Researcher: The binder covers an exposed strand edge, a neighbouring helix and the adjoining loops of an Asp23/Gls24 family envelope stress response protein from Eubacteriales.

The target is: MANLQGEELGTIKISDDVIMVCTANAVSKIPGVSELAGGLTESISKNILGIDSSSKGVKLSRNDAGIILDIYIIVEYKVKIPQLAWEIQSNVKKEIESITDLNVLEVNIHVQGVNLPGEEDKR

The starting minibinder, 64 residues long, is: SPRFVFRFPAGGPNLNPAEREAMRASAKAQIAMFERELETANDRERMYYEQYLENLRDLYADLQ

Predicted starting complex, target first:
Amino acid sequence: MANLQGEELGTIKISDDVIMVCTANAVSKIPGVSELAGGLTESISKNILGIDSSSKGVKLSRNDAGIILDIYIIVEYKVKIPQLAWEIQSNVKKEIESITDLNVLEVNIHVQGVNLPGEEDKR
Amino acid sequence: SPRFVFRFPAGGPNLNPAEREAMRASAKAQIAMFERELETANDRERMYYEQYLENLRDLYADLQ
């Protein structure tokens, strides 16, 4: 039998959904984050923080060396975005690496909007 | 509407020289883009873009 097949072994059995939910939860607690983007509330999703549903505003990718998280947020008005982004990266890396054996390689922050004061005036 | 994108390796502000230069270049490109967008921005877009520009200019200066 050639040994070309089956050389790849399974990975740790922590669900990607668990990682994404934990990430979303950690991000939502950080002062300056208004909400995770990717839609309105997850009110149409029965289990916004449940393992069974996709986490709004978090995308997970894998490679040979670990995982990459892309996080999509709306920030509070006048926050210092680079400082906020670094706080998110630090907290998320620490949280995910504490509950898994995975290496978090990148945490990319996509600011999709700003929660403006009096936002309902003109739209 | 245009989005502020902040990408760098996990680990916060400890950037190696290549990461630092890449982030400076990204900030500079985004500044140019938002300055162009301001020329046709409505009042609401202007509030977004001005906050983004303030943050990008501060970042660009810090990465020198």

How do they meet?

Modeller: The binder's strand pairs with that edge, while its second helix lies across the target's loops and reaches the start of the target's helix. All structures and binding effects here are computed estimates, with no experimental test behind them.

Researcher: What about N to V at position 55, in the second helix?

Modeller: N55 hydrogen-bonds to the backbone of target I81 and rests against I81 and P82. The variant comes out behind the start in the prediction. It has no reliable placement on the target, but valine's side chain cannot make that bond, a likely cost.

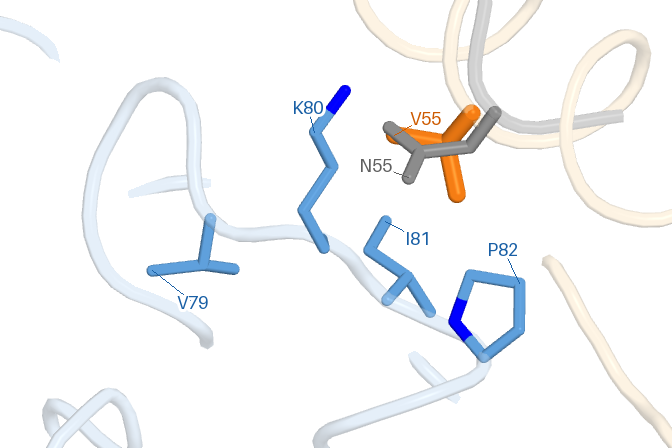
N to V at position 55, overlaid on the earlier pose near target I81 and P82, with the old side chain gray, the new one orange and target residues blue. Here and below, any dashes link polar atoms that lie close in one sampled model; the text follows the consensus of the predictions, so the two can differ.

Researcher: And D to G at position 58, in the same helix?

Modeller: D58 only grazes target K80. The prediction puts this variant behind the start, with its binding geometry uncertain. So marginal a contact explains little; glycine's flexibility may destabilize the helix.

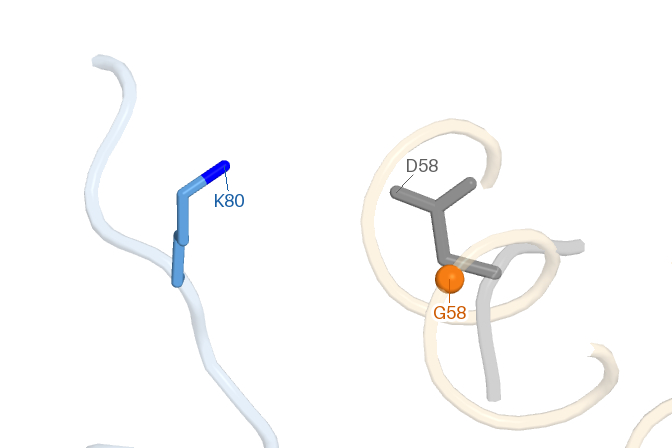
D to G at position 58, beside target K80.

Researcher: What about R to E at position 3 together with Y to I at position 48?

Modeller: R3, in the loop before the strand, touches target Q112, and Y48, in the second helix, lies against target V114 and L116. The pair comes out far ahead in the prediction and becomes the running best. E3 hydrogen-bonds to target H110 and Q112, while I48 keeps both hydrophobic partners. Binder V5 and L15 gain contacts with target H110 and W86 respectively, and binder Y52 bonds to the backbone of target G113. The surfaces may fit more closely, though neither replacement can take the credit alone.

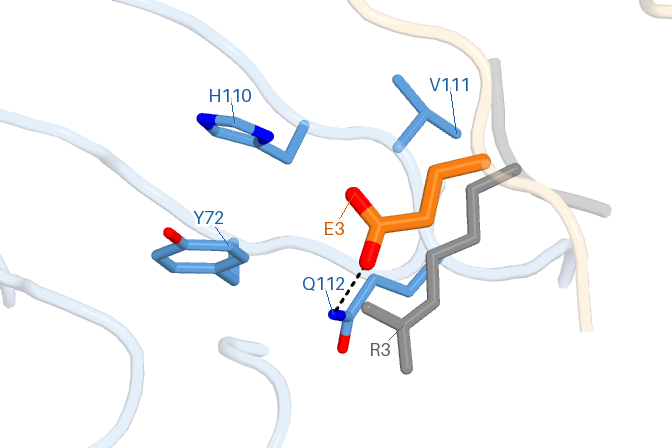
R to E at position 3, near target H110 and Q112.

Researcher: Building on that, how does N to W at position 55 fare?

Modeller: It removes the asparagine that bonds to target I81 and touches P82, and it comes out far behind in the prediction. Tryptophan contacts target V75, V79, I81 and P82 and bonds to the V79 backbone instead. However, binder R7, Q51 and Y52 lose touch with target N108, V114 and I81 respectively, suggesting that the large ring displaces its surroundings.

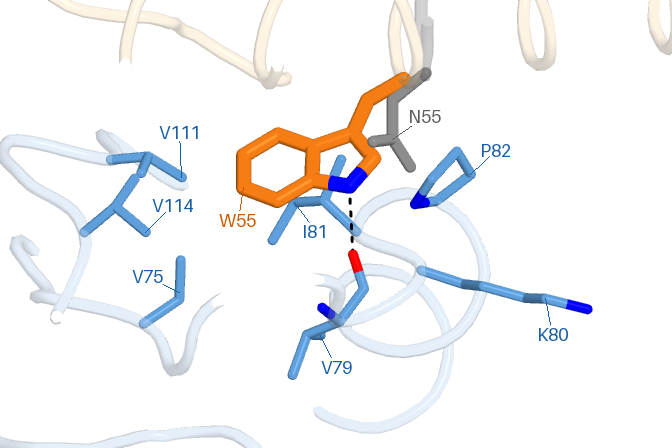
N to W at position 55, among target V75, V79, I81 and P82.

Researcher: And N to I at position 55 with L to N at position 59?

Modeller: Both original residues touch target P82, and N55 supplies the bond to I81. This variant falls far behind the running best in the prediction, with no dependable pose. Isoleucine probably forfeits the bond while asparagine weakens a nonpolar contact, but their shares are unknown.

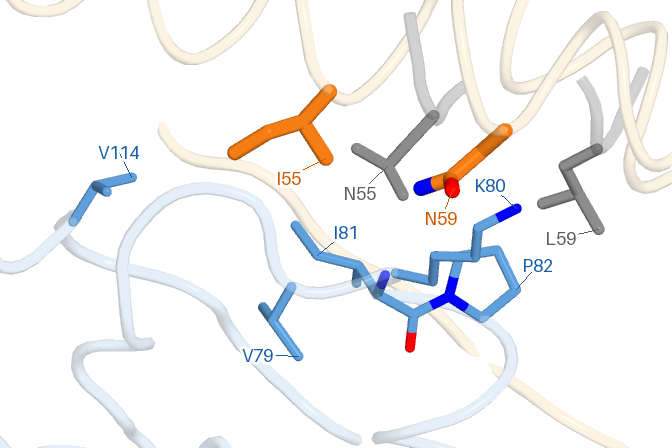
N to I at position 55 and L to N at position 59, near target I81 and P82.

Researcher: What does I to L at position 48 do?

Modeller: I48 sits against target V114 and L116. In the prediction, leucine comes out far behind. It keeps V114 but loses L116. Since the two side chains are the same size, the position of the branch probably matters to the fit.

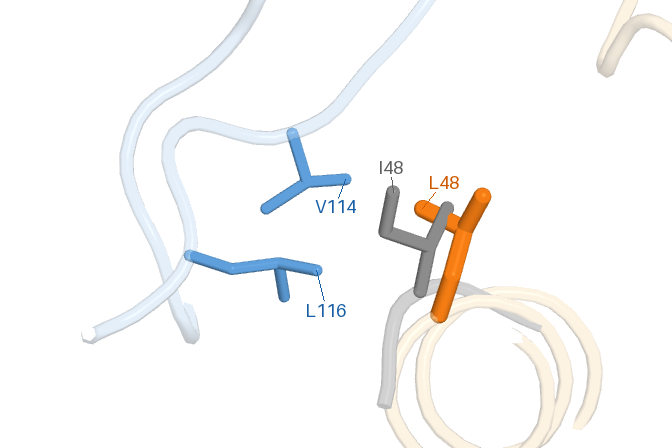
I to L at position 48, beside target V114 and L116.

Researcher: And I to M at position 48?

Modeller: Against isoleucine, again on target V114 and L116, methionine comes out behind in the prediction. It touches target G113 and V114, and binder M47 gains target P117. Those additions apparently do not make up for leaving L116.

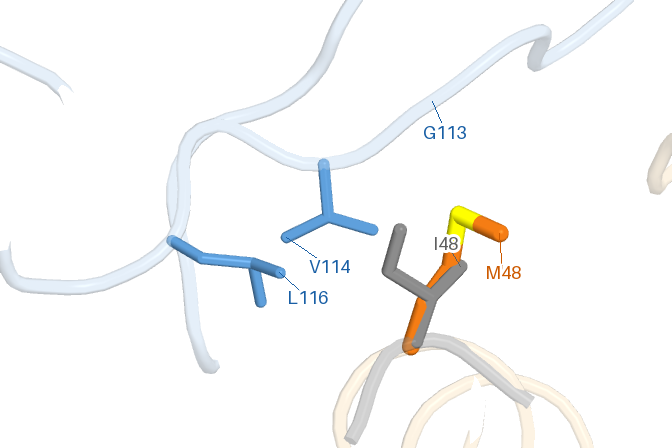
I to M at position 48, with target G113, V114 and L116.

Researcher: In the strand, what about F to L at position 6?

Modeller: F6 leans on target P82 and A85, and its backbone pairs with target I109. Leucine comes out ahead in the prediction and joins the running best. The contacts are unchanged, so they do not explain the gain; a smaller hydrophobic group may sit more comfortably against the target's helix.

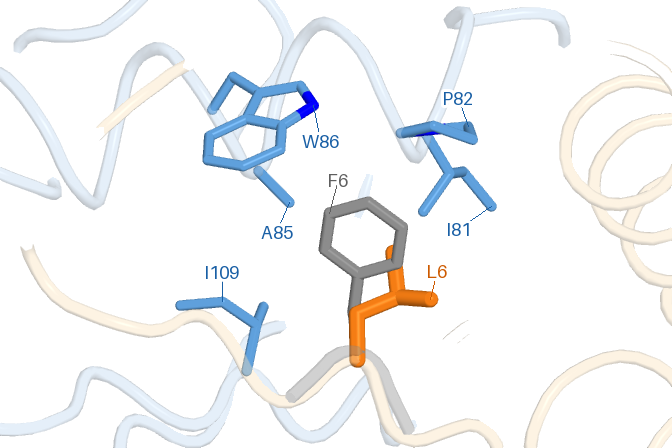
F to L at position 6, near target P82, A85 and I109.

Researcher: What about M to R at position 47 with Y to T at position 52, both in the second helix?

Modeller: M47 touches target Y77 and L116, while Y52 covers target I81, V111 and V114. The prediction places the pair far behind. R47 only brushes the target, and T52 makes no lasting contact. Binder N55 gains a bond to target V79, but binder F8 loses its hold on target V107 and I109. Lost hydrophobic packing at either replaced position could be responsible.

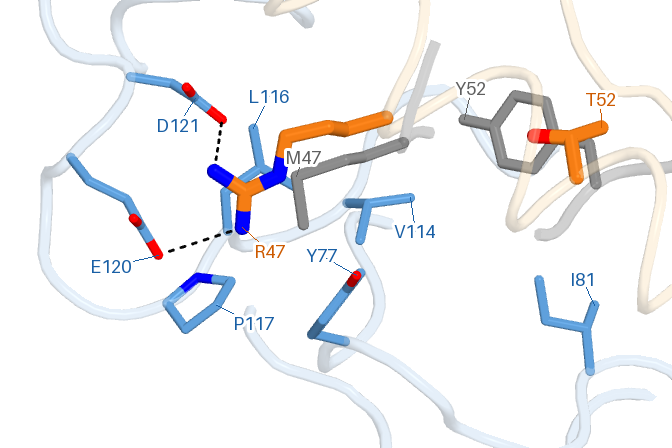
M to R at position 47 and Y to T at position 52, with target Y77, I81, V114 and L116.

Researcher: And F to M at position 4, in the strand?

Modeller: F4 contacts target I81 and V111 and pairs with the V111 backbone. This variant comes out ahead in the prediction and is the new running best. M4 keeps I81 and the backbone bond but gives up packing against V111, and binder P9 loses a bond to target Q89. Those losses do not explain the gain; perhaps a flexible chain fits with less strain.

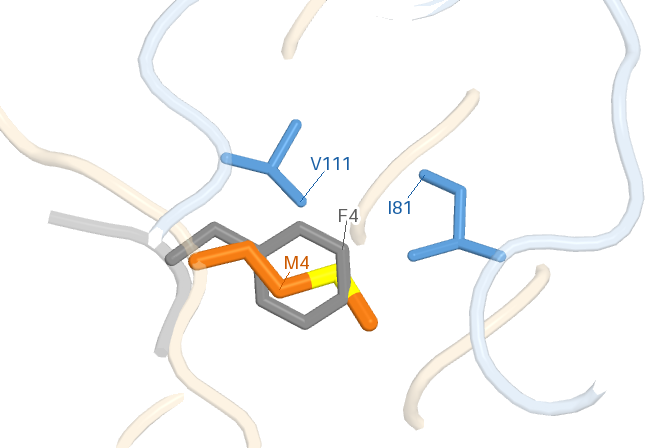
F to M at position 4, beside target I81 and V111.

Researcher: What happens with E to Q at position 3?

Modeller: E3 hydrogen-bonds to target H110 and Q112. Glutamine comes out about level in the prediction, so E3 stays. Q3 merely touches Q112, while binder L15 and M23 gain contact with target W86. Either glutamate's bonds matter little or those contacts compensate.

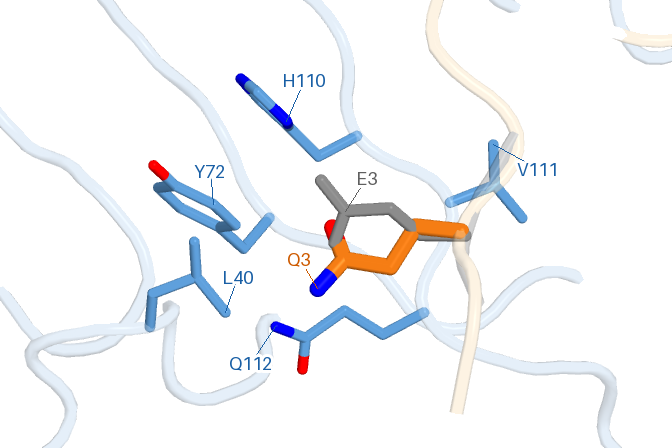
E to Q at position 3, near target H110 and Q112.

Researcher: How about Q to F at position 51, in the second helix?

Modeller: Q51 bonds to the backbone of target K78 and V79 and touches K78 and V114. The prediction is roughly even, and Q51 remains. The ring lies against target Y77, K78, V79, I81 and V114, while binder L6 loses I81. Broader packing may offset the missing bonds.

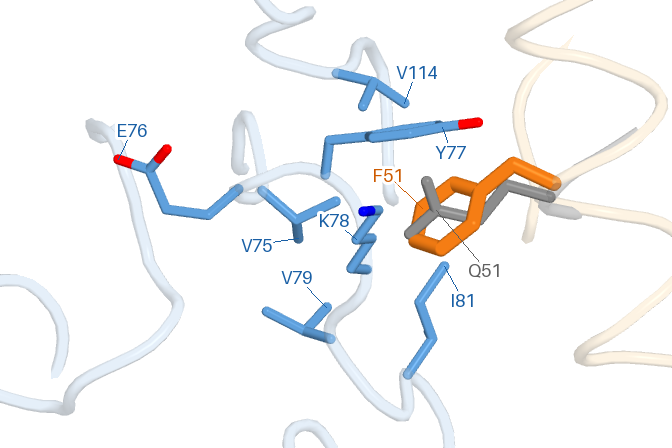
Q to F at position 51, among target Y77, K78, V79, I81 and V114.

Researcher: And Q to H at position 51?

Modeller: Compared with glutamine, bonded to target K78 and V79, histidine comes out about level in the prediction and is not kept. It preserves both backbone bonds and touches target Y77, K78 and I81, so it seems to do the same job.

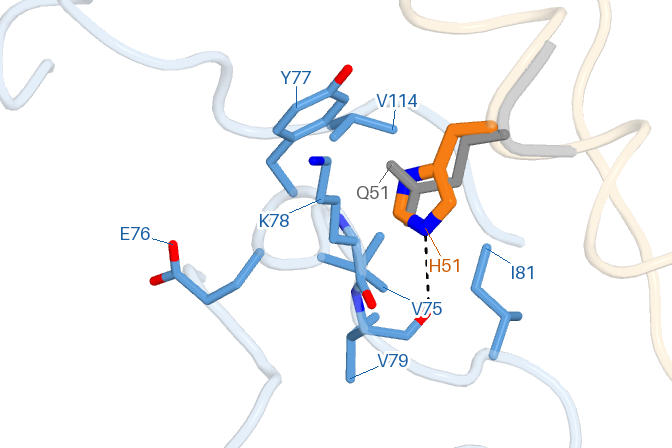
Q to H at position 51, with target Y77, K78, V79 and I81.

Researcher: What about G to L at position 12 with Y to T at position 52?

Modeller: G12, in a loop, skims target W86 and Q89. Y52 covers target I81, V111 and V114 and bonds to the backbone of V111 and G113. The variant ends up far behind in the prediction, without a trustworthy pose. Both variants carrying T52 fare poorly, which casts suspicion on it, though neither isolates it.

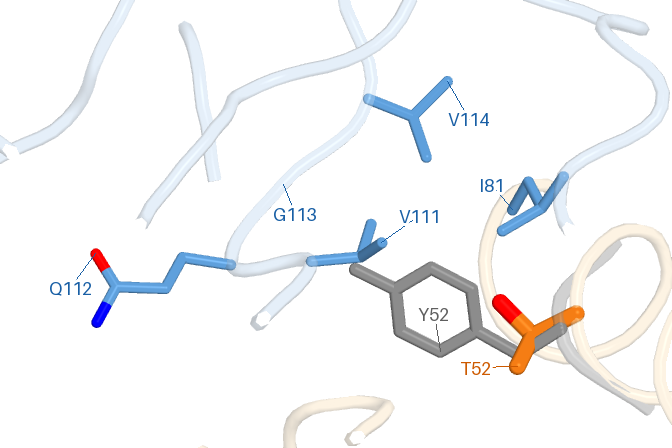
Y to T at position 52, near target I81, V111, G113 and V114.

Researcher: And P to T at position 13 with Y to L at position 52?

Modeller: Loop residue P13 rests on target W86, and Y52 has the packing and bonds just described. The two designs come out about even in the prediction, so the running best stands. T13 keeps W86, while L52 only grazes target I81, V111 and V114. Binder A10 gains a bond to target K93, but binder L6, R44 and Q51 lose some packing. The contacts do not readily explain the tie, but tyrosine appears replaceable in this pairing.

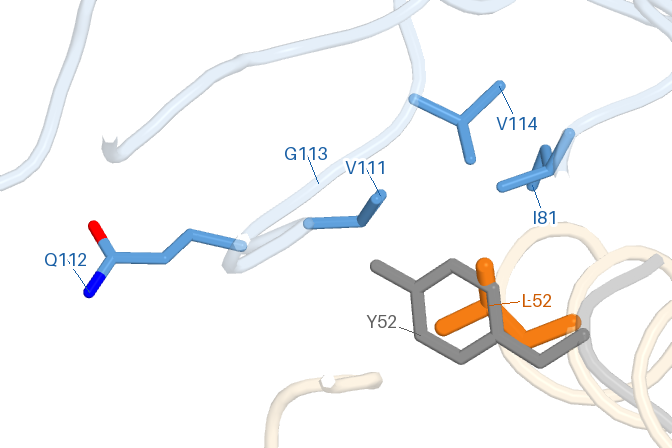
Y to L at position 52, near target I81, V111 and V114.

Researcher: What does Q to R at position 51 do?

Modeller: Q51 holds the backbone of target K78 and V79. Arginine comes out roughly level in the prediction, leaving glutamine in place. It bonds to the backbone of target Y77 and V79 and touches Y77, probably an equivalent grip on that loop.

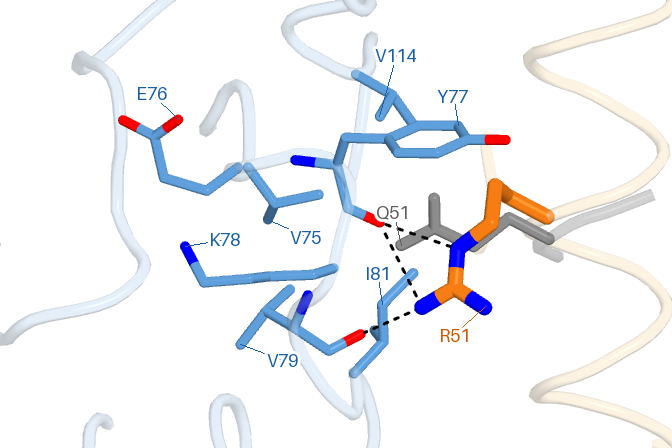
Q to R at position 51, beside target Y77, K78 and V79.

Researcher: And I to Q at position 48?

Modeller: I48 spans target V114 and L116. The prediction has glutamine about level, and I48 stays. Q48 touches target G113 and V114, as methionine does, but also bonds to the V114 backbone. That bond may compensate for leaving L116.

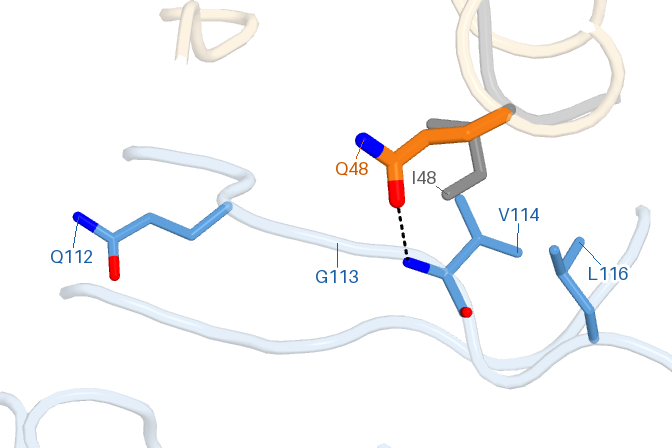
I to Q at position 48, with target G113, V114 and L116.

Researcher: How about F to Y at position 8 with L to G at position 59?

Modeller: Strand residue F8 nestles among target A85, W86, Q89 and I109 and pairs with the V107 backbone; L59 touches target P82. Together the replacements come out far behind in the prediction. Y8 loses I109, G59 leaves the target, and binder L6 loses target I81, although the backbones of Y8 and binder P9 bond to Q89. The hydroxyl may suit this pocket poorly, or glycine may cost packing and helix stability.

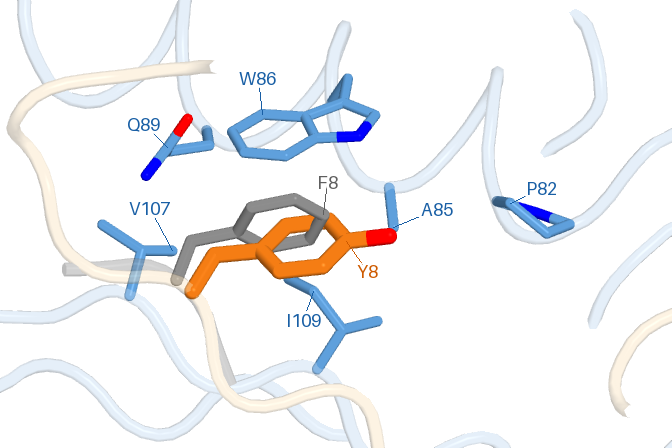
F to Y at position 8, among target A85, W86, Q89 and I109.

Researcher: And L to V at position 6 with Y to S at position 52?

Modeller: L6 touches target I81, P82 and A85, and Y52 covers target I81, V111 and V114. In the prediction this pair lands far behind. V6 retains only A85 and its backbone pairing, and S52 has no stable contact. Binder F8 loses target I109, and binder N55 bonds to target V79 in place of Q51. Shortening both side chains probably leaves the patch around I81 underfilled.

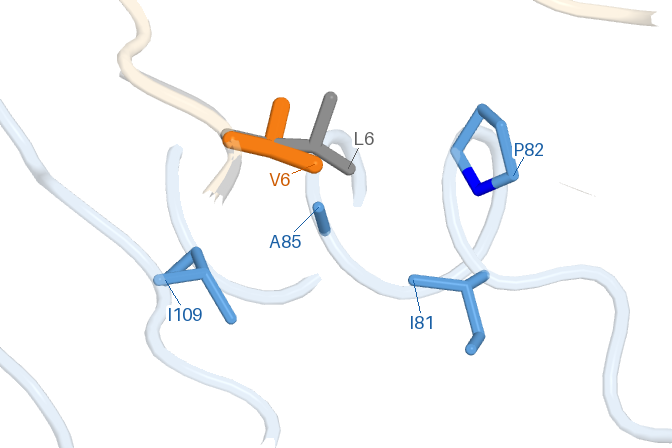
L to V at position 6, near target I81, P82, A85 and I109.

Researcher: Which design is best overall?

Modeller: The one carrying R to E at position 3, F to M at position 4, F to L at position 6 and Y to I at position 48. It comes out far ahead of the start in the prediction, with a confidently modelled interface.

Its sequence is: SPEMVLRFPAGGPNLNPAEREAMRASAKAQIAMFERELETANDRERMIYEQYLENLRDLYADLQ

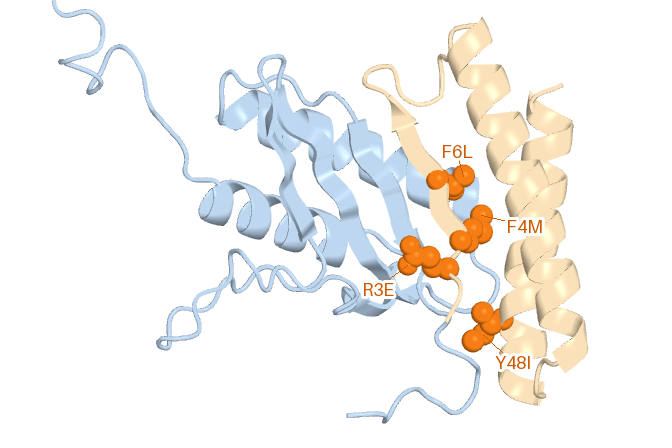
The whole final complex, with the target pale blue, the binder pale orange and side chains that differ from the start as orange spheres.

Researcher: What does this target want from a binder?

Modeller: The predictions favor backbone pairing from binder positions 4, 6, 8 and 10 to target V111, I109, V107 and L105. They prefer methionine at 4 and leucine at 6 to phenylalanine, with binder F8 retained beside target W86.

On the second helix, they favor asparagine at 55, bonded to the target I81 backbone, and isoleucine at 48, across target V114 and L116, with glutamine a comparable choice there. Position 51 accepts glutamine, histidine, arginine or phenylalanine, and loop position 3 accepts glutamate or glutamine.

They disfavor hydrophobic replacements at 55, leucine or methionine at 48, and glycine at 58. On evidence from paired replacements only, they also favor keeping tyrosine or leucine at 52 and leucine at 59, and avoiding small polar residues or glycine where those side chains cover the target's hydrophobic surface.